# Substitutions in an antibody Fv designed against a recombinase-like domain-containing protein

The target is a recombinase-like domain-containing protein from Alphaproteobacteria.

Target sequence: MSDIHSRLRNQSLGRPLTPEERALADALEAIFRTGTADFEELARALERDRVQRPSGAVGAWSAAVLEQELARINTSLDQAYAENGIGA

Starting Fv, numbered sequentially along each chain: VH: DVKLVESGGGLVKLGGSLKLSCAASGFNFYLTHMSWVRQTPEKRLELVATIYIVFNIIYHPDTMKGRFTISRDNAKNTLYLQMSSLKSEDTALYYCARQDNSLTLAIGYWGQGTTLTVSS VL: DVVMTQTPLSLPVSLGDPASISCRSSQSVVNSNGNTLLHWYLQKPGQSPKLLIYKASNRASGVPDKFSGSGSGTDFTLKISRVEAEDQGVYFCSQSVGPLITFGGGTKLEIK

The predicted pose of the binder on its target:
């Protein structure tokens, strides 16, 4: 029923992903399908695949960099959700 | 302290709907892979759905597709399972589970579970 | 689907004896990075499952060294060097190669 989809909107991102964020999401999904989820292994795969950092910062991927990039994105998405969320 | 507390289970008739919740605390929820795993009366463990980190990348087994929807609210540290078109074989104990990146997606933490009973 | 087959389904053991549980997967559980994504869980009576062994042979935090895991490819073994009453419960193997995790049917270990 349509009610299920409207009730699940609370997981909504609050804004569209940027092209760089979408590229990271697509890359991570492909890597996850191999069963890889360890951040050090993810970082090595992202580096091998030349995935760009969504922040625009220069430097190689590492587990720490991946965590920082995800934290920055989560903060931005939480802010957008608070401003534009369901029922706002 | 990592804590996972499920709620929302109960008795539901065939074809009904129910939403389960899992309150998470003690870790950076948005950085984690979360799953719902159920244990049947025969004690078998079955993945119901998994949802990966902040981007809400979702996977369901084919047998669950279309009837069950996993979701998360990272601002509230809460995992959800929306269930519909319930069948008798959906009777089970439903666990909230955290898959740990440092353990290569092994489930490092399980909640205590919430019971769904589907009656005719 | 990766099918996980455990044997035996029931394992009565005398107190203090060793125990061995087998797990076979229908296809390789080694990922593209060479990691073996095979895990073992113990569910004691009345409790939730708890991680025992990850990546085939690594003990989880707090797990005694009497538990050891081995194997490769599709054939895996969990060994308990000396079974105690607190080791009773159902042991599950599991794979996490793809996002659709699957579990073995379980092995119930009991003191006879």
């Amino acid at each position: 029923m349509s009610d299920i989809h409207s009730r699940l909107r609370n997981q909504s991102l609050g804004r569209p992903l940027t092209p760089e964020e979408r590229a990271l999401a697509d890359a991570l999904e492909a890597i996850f399908r191999t069963g890889t989820a360890d951040f050090e292994e993810l970082a090595r795969a992202l580096e091998r695949d030349r995935v760009q950092r969504p922040s625009g910062a220069v430097g190689a991927w590492s587990a720490a960099v991946l965590e920082q990039e995800l934290a920055r994105i989560n903060t931005s998405l939480d802010q957008a959700y608070a401003e534009n969320g369901i029922g706002a | 302290d990592v804590k996972l507390v499920e709620s929302g289970g109960g008795l539901v008739k065939l074809g009904g709907s129910l939403k389960l919740s899992c309150a998470a605390s003690g870790f950076n929820f948005y950085l984690t892979h979360m799953s719902w795993v159920r244990q049947t009366p025969e004690k078998r463990l079955e993945l119901v759905a998994t949802i990966y980190i902040v981007f809400n990348i979702i996977y369901h087994p084919d047998t669950m597709k279309g009837r069950f929807t996993i979701s998360r609210d990272n601002a509230k540290n809460t995992l959800y399972l929306q269930m519909s078109s319930l069948k008798s074989e959906d009777t089970a104990l439903y666990y909230c589970a955290r898959q740990d990146n440092s353990l290569t997606l092994a489930i490092g933490y399980w909640g205590q579970g919430t019971t769904l009973t589907v009656s005719s | 689907d990766v099918v996980m087959t455990q044997t035996p389904l029931s394992l009565p053991v005398s107190l203090g004896d060793p125990a061995s549980i087998s797990c076979r997967s229908s296809q390789s559980v080694v990922n593209s990075n060479g990691n073996t994504l095979l895990h073992w869980y113990l569910q004691k009576p009345g409790q939730s499952p708890k991680l025992l062994i990850y990546k085939a042979s690594n003990r989880a935090s707090g797990v005694p060294d009497k538990f050891s895991g081995s194997g490769s490819g599709t054939d895996f073994t969990l060994k308990i060097s000396r079974v105690e009453a607190e080791d009773q419960g159902v042991y599950f193997c599991s794979q996490s190669v793809g996002p659709l995790i699957t579990f073995g049917g379980g092995t119930k270990l009991e003191i006879k």

All structures and effects on binding described here are computed, and none has been measured.

## CDR-H2, CDR-L1 and the patch around target Phe32

The first mutant carries heavy-chain I51P, at a CDR-H2 position where the isoleucine has no stable contact with the target. Relative to the starting design, which serves as the reference, the predicted effect is negative, and the mutant cannot be placed on the target with confidence. Proline removes a backbone NH and restricts the main chain, so it may distort the support for the neighbouring CDR-H2 residues that do reach the target. Ile51 is retained.

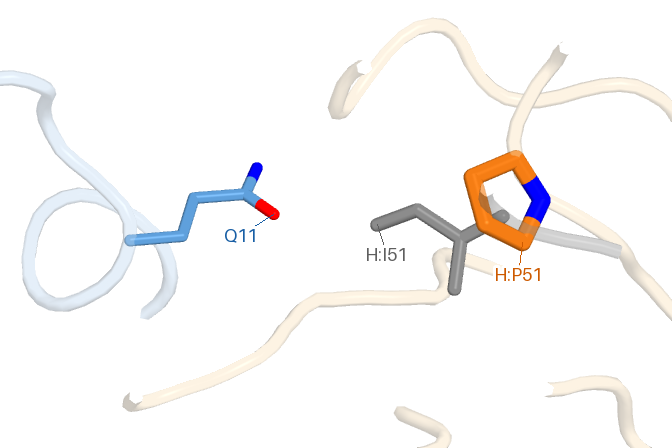
Heavy-chain I51P near target Gln11, with the mutant overlaid on the reference pose, the old side chain in gray, the new one in orange and target residues in blue. In every panel, a dashed line is a polar contact in that particular model; some don't hold up in repeat predictions, and the text doesn't count them.

Light-chain N33D replaces a CDR-L1 asparagine that hydrogen-bonds to target Thr36. This substitution is predicted to weaken binding and is not kept. Again, no reliable binding mode emerges. Aspartate has nearly the shape of asparagine, but it cannot donate a side-chain hydrogen bond, and its charge may be unwelcome near target Glu41.

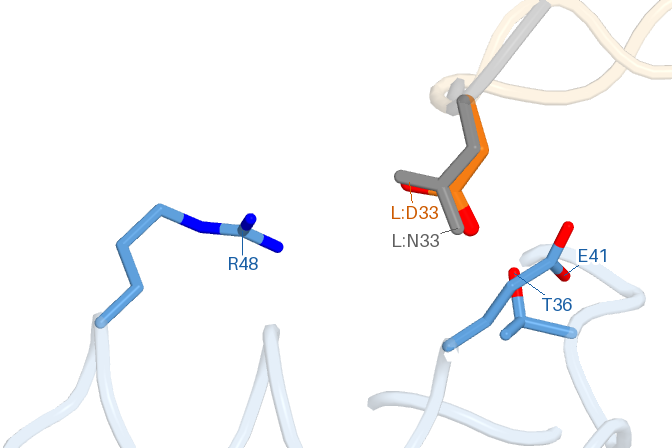
Light-chain N33D overlaid on the reference pose, with target Thr36, Glu41 and Arg48.

A double mutant combines heavy-chain I53L and N101S. In the reference, Ile53 of CDR-H2 rests against target Phe32, and Asn101 of CDR-H3 against target Ala37 and Phe39. The predicted effect is positive, and this mutant becomes the reference. Leu53 reaches both Phe32 and Phe39, while Ser101 keeps the contact with Ala37. The pose shifts, bringing heavy-chain Phe55 against target Glu21 and letting light-chain Asn31 hydrogen-bond to the backbone of target Gly35. Leucine may fit the aromatic patch better, or the smaller serine may let the Fv settle differently, but the two contributions cannot be separated.

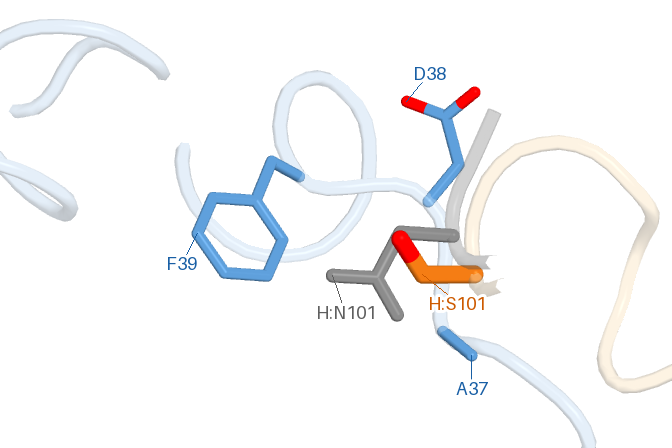
Heavy-chain N101S, one of the paired substitutions, with target Ala37, Asp38 and Phe39.

Heavy-chain Y52F removes the hydroxyl from a CDR-H2 tyrosine that lies against target Phe32. Predicted binding is essentially unchanged, and the reference keeps Tyr52. The phenylalanine makes the same contact, suggesting that the ring matters more than the hydroxyl. Elsewhere, light-chain Asn33 meets target Glu41, while heavy-chain Val54 and Phe55 lose touch with target Ile73 and Glu21, respectively.

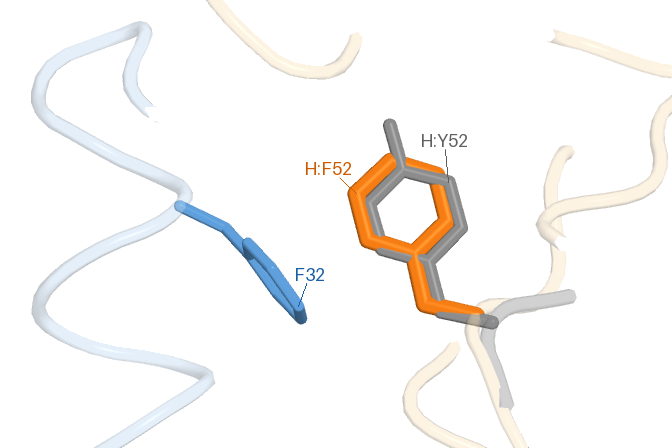
Heavy-chain Y52F beside target Phe32.

## CDR-H3 and the rim of the interface

Heavy-chain T104E alters a CDR-H3 threonine that makes no persistent contact with the target. The substitution is predicted to strengthen binding and joins the reference. Glu104 lies against target Asp38 and hydrogen-bonds to the backbone of Ala37 and Asp38. Light-chain Asn33 also gains a contact with target Glu41, while heavy-chain Ser101 loses its contact with Ala37. The glutamate is probably long enough to reach exposed backbone NH groups in this target loop, and those bonds appear to outweigh the like charge of nearby Glu41.

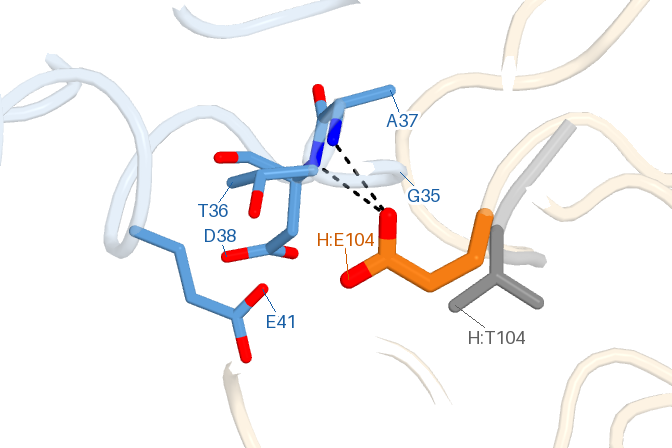
Heavy-chain T104E with target Gly35, Thr36, Ala37, Asp38 and Glu41.

In heavy-chain Y59D, the residue replaced is a CDR-H2 tyrosine that only grazes target Glu29 and Phe32. The predicted effect is negative, so Tyr59 stays. Asp59 has no lasting contact with the target. Heavy-chain Tyr30 loses target Leu70, although heavy-chain Leu31 and Ser101 pick up target Phe39 and Ala37, respectively. The tyrosine ring may cover this edge more usefully than its light contacts suggest, and a carboxylate near Glu29 could add repulsion.

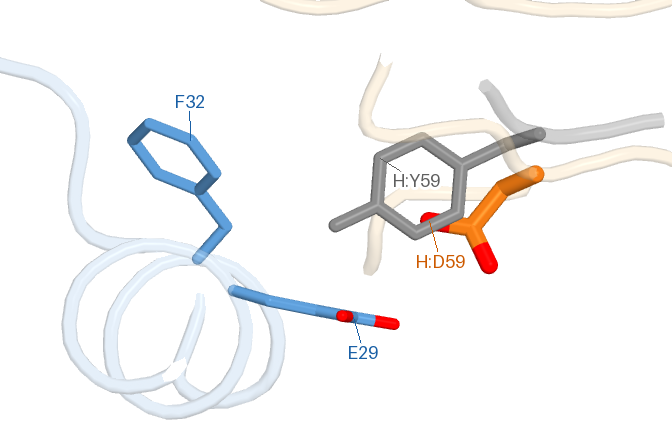
Heavy-chain Y59D with target Glu29 and Phe32.

Light-chain S32D introduces a charge in CDR-L1, where the serine brushes target Thr34 and Thr36. The predicted effect is neutral, and the substitution is not adopted. Asp32 makes only a glancing contact with Thr34, so this position is probably exposed enough for the carboxylate to remain solvated.

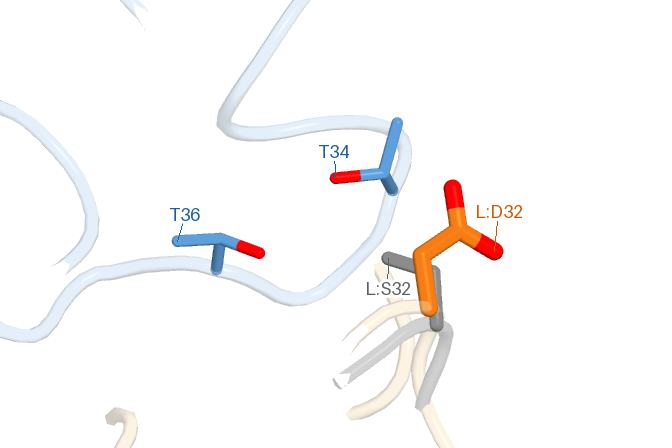
Light-chain S32D with target Thr34 and Thr36.

## The helix bearing target Leu70 and the loop bearing Asp38

Heavy-chain Tyr30, in CDR-H1, lies along a target helix at Leu70, Ala71 and Asn74. Its replacement in Y30L is predicted to weaken binding sharply, and the reference is unchanged. Leu30 retains only the contact with Asn74, and a new contact between heavy-chain Leu53 and target Leu70 does not make up the difference. A shorter, branched side chain presumably cannot cover the helix surface as a flat ring does.

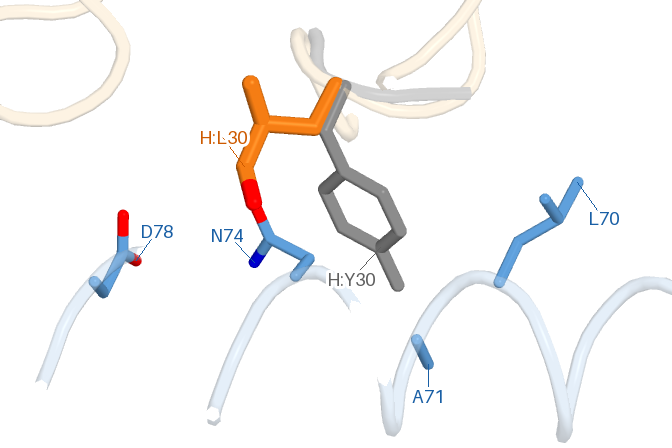
Heavy-chain Y30L with target Leu70, Ala71, Asn74 and Asp78.

Heavy-chain E104R reverses the charge of the glutamate that bonds to the backbone of target Ala37 and Asp38 and sits close to Glu41. The predicted effect is negative, and Glu104 is kept. Arg104 forms salt bridges with target Asp38 and Glu41. In addition, heavy-chain Leu53 gains target Phe39 and Leu70, and heavy-chain Asp73 hydrogen-bonds to target Tyr81. However, the glutamate's bonds to the loop backbone disappear, as does a main-chain hydrogen bond between heavy-chain Ser101 and target Asp38. Anchoring to this backbone therefore seems to be worth more than pairing with the exposed acidic side chains.

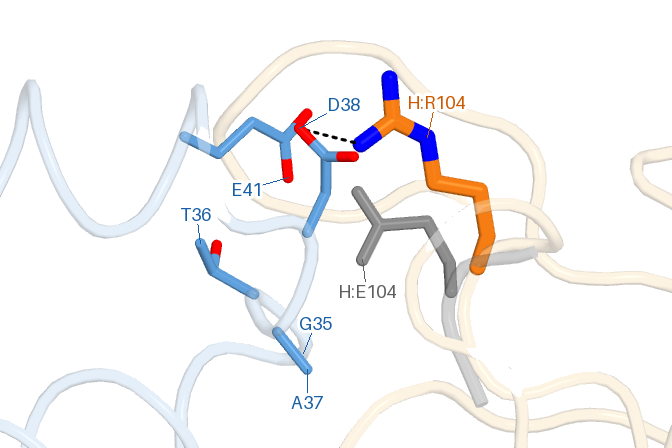
Heavy-chain E104R with target Gly35, Thr36, Ala37, Asp38 and Glu41.

Heavy-chain Y30F returns to the tyrosine that contacts target Leu70, Ala71 and Asn74. Predicted binding stays about the same, and Tyr30 remains in the reference. Phe30 holds Ala71 and Asn74, while heavy-chain Leu53 takes over the contact with Leu70. Together with Y30L, this suggests that the position needs an aromatic ring and can do without the hydroxyl.

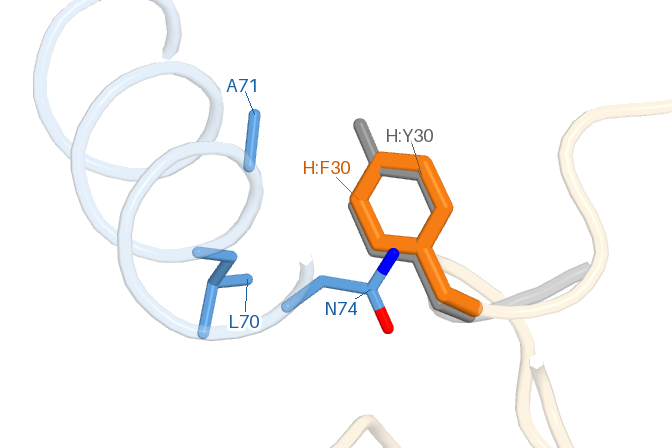
Heavy-chain Y30F with target Leu70, Ala71 and Asn74.

Heavy-chain E104D and L105Y together change adjacent CDR-H3 residues. In the reference, Glu104 bonds to the backbone of target Ala37 and Asp38, and Leu105 rests on Ala37. The predicted effect is strongly negative, and neither substitution is carried forward. The Fv adopts a different pose, with Asp104 forming a salt bridge to target Arg33 and Tyr105 a hydrogen bond to target Glu29. Aspartate may be too short to reach the loop backbone, or tyrosine too bulky for the space beside Ala37, but this mutant does not distinguish between the two.

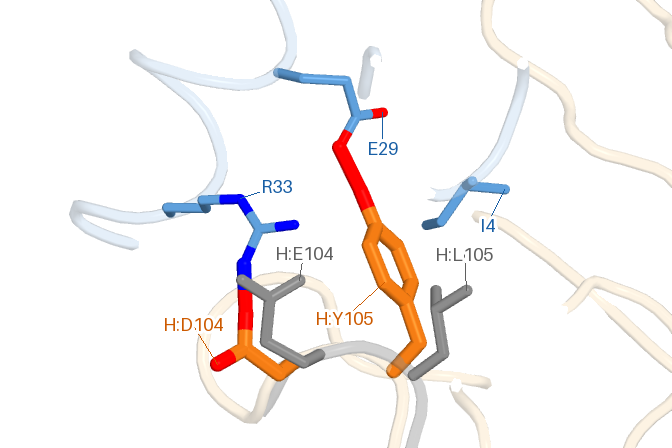
Heavy-chain E104D and L105Y with target Ile4, Glu29 and Arg33, with the reference Fv overlaid on the new pose.

## The hydrophobic face and its margins

Heavy-chain Y59I puts an aliphatic side chain in place of the tyrosine that skims target Glu29 and Phe32. It is predicted to weaken binding and is set aside. Ile59 does contact target Arg33, so the contacts alone do not explain the result. Since both aspartate and isoleucine fall short here, the size or shape of the tyrosine may be what matters.

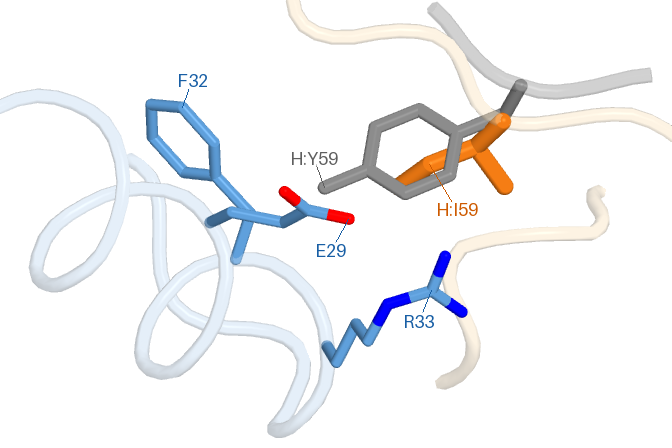
Heavy-chain Y59I with target Glu29, Phe32 and Arg33.

Heavy-chain F55D changes a CDR-H2 phenylalanine that nestles among target Leu17, Leu24, Ala25, Leu28, Leu70 and Ile73. The predicted effect is negative, and Phe55 is retained. Asp55 keeps none of these contacts, although heavy-chain Leu31 and Ser101 gain target Phe39 and Ala37, respectively. A small, charged side chain probably leaves this nonpolar pocket unfilled and would be costly to bury in it.

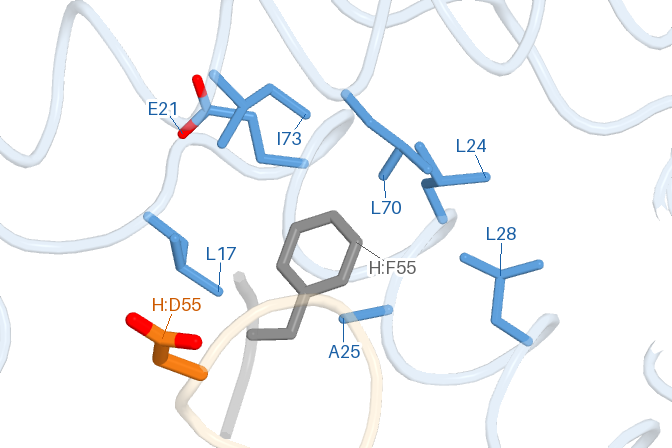
Heavy-chain F55D with target Leu17, Glu21, Leu24, Ala25, Leu28, Leu70 and Ile73.

In CDR-H1, heavy-chain H33F replaces a histidine that touches target Phe32. This mutant is predicted to strengthen binding and becomes the reference. Phe33 keeps Phe32 and extends to target Ala37 and Phe39. Heavy-chain Leu53 gains target Phe39 and Leu70, and heavy-chain Asn56 hydrogen-bonds to the backbone of target Gln11. The larger, nonpolar ring likely suits this aromatic patch better than the polar imidazole does.

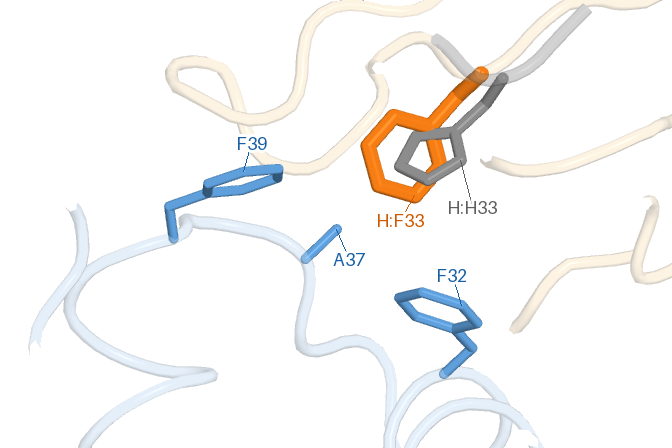
Heavy-chain H33F with target Phe32, Ala37 and Phe39.

Heavy-chain N56D alters the CDR-H2 asparagine that now lies against target Gln11 and bonds to its backbone. The predicted effect is neutral, so Asn56 stays. Asp56 trades Gln11 for a salt bridge with target Arg22. Heavy-chain Phe55 also loses target Glu21, and light-chain Asn35 loses a hydrogen bond to target Glu41. The gain and the losses appear to cancel.

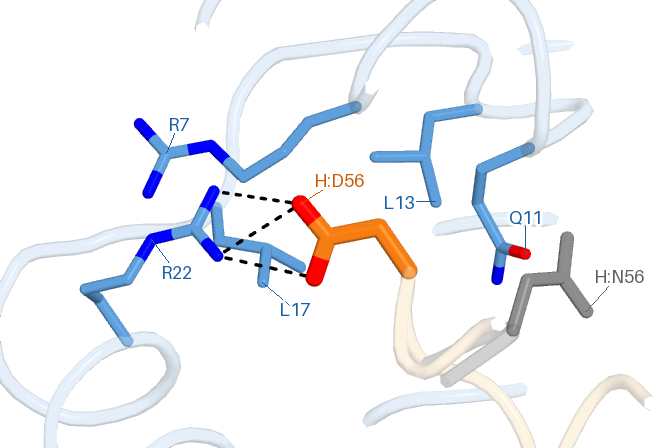
Heavy-chain N56D with target Arg7, Gln11, Leu13, Leu17 and Arg22.

Light-chain S32I replaces the serine at the fringe of target Thr34 and Thr36. Predicted binding hardly changes, and the serine is kept. Ile32 settles against Thr34, but this peripheral contact seems to add little, in keeping with the tolerance of aspartate at the same position.

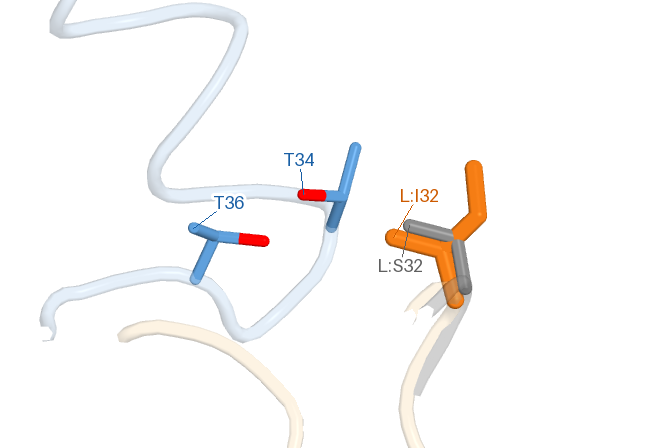
Light-chain S32I with target Thr34 and Thr36.

## The resulting complex

The best design carries heavy-chain H33F, I53L, N101S and T104E, with the light chain unchanged. It is predicted to bind much more strongly than the starting Fv, and its interface is modelled with moderate confidence.

Final Fv: VH: DVKLVESGGGLVKLGGSLKLSCAASGFNFYLTFMSWVRQTPEKRLELVATIYLVFNIIYHPDTMKGRFTISRDNAKNTLYLQMSSLKSEDTALYYCARQDSSLELAIGYWGQGTTLTVSS VL: DVVMTQTPLSLPVSLGDPASISCRSSQSVVNSNGNTLLHWYLQKPGQSPKLLIYKASNRASGVPDKFSGSGSGTDFTLKISRVEAEDQGVYFCSQSVGPLITFGGGTKLEIK

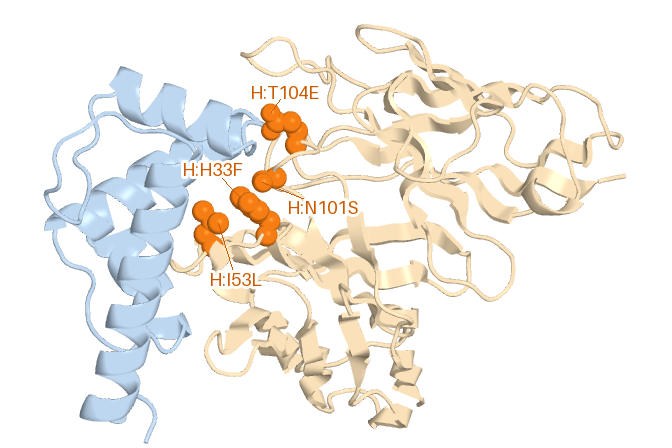
The whole final complex, with the target in pale blue, the Fv in pale orange and the side chains that differ from the start as orange spheres.

## What the target asks of a binder

The predictions favor aromatic and nonpolar side chains across the target's helical face. Heavy-chain Phe55 fills the pocket around target Leu24, Leu28 and Ile73, while heavy-chain Phe33, Leu53 and an aromatic residue at position 52 cover the patch at target Phe32 and Phe39. Heavy-chain position 30 calls for tyrosine or phenylalanine against target Ala71 and Asn74. Tyrosine is also preferred at heavy-chain position 59, where in the final model it contacts target Glu29 and Arg33 and bonds to the Glu29 backbone.

Along the target loop from Gly35 to Asp38, the predictions favor hydrogen bonds. Heavy-chain Glu104 and Ser101 and light-chain Asn31 engage its backbone, and light-chain Asn33 offers a neutral amide to target Thr36 and Glu41. Light-chain position 32 tolerates both substitutions tried, and heavy-chain position 56 accepts asparagine or aspartate.

The models disfavor proline at heavy-chain position 51, loss of the ring at heavy-chain positions 30, 55 or 59, aspartate at light-chain position 33, and the heavy-chain pair E104D and L105Y. They also argue against choosing residues by charge alone, since new salt bridges at heavy-chain position 104 do not compensate for losing its hold on the target backbone.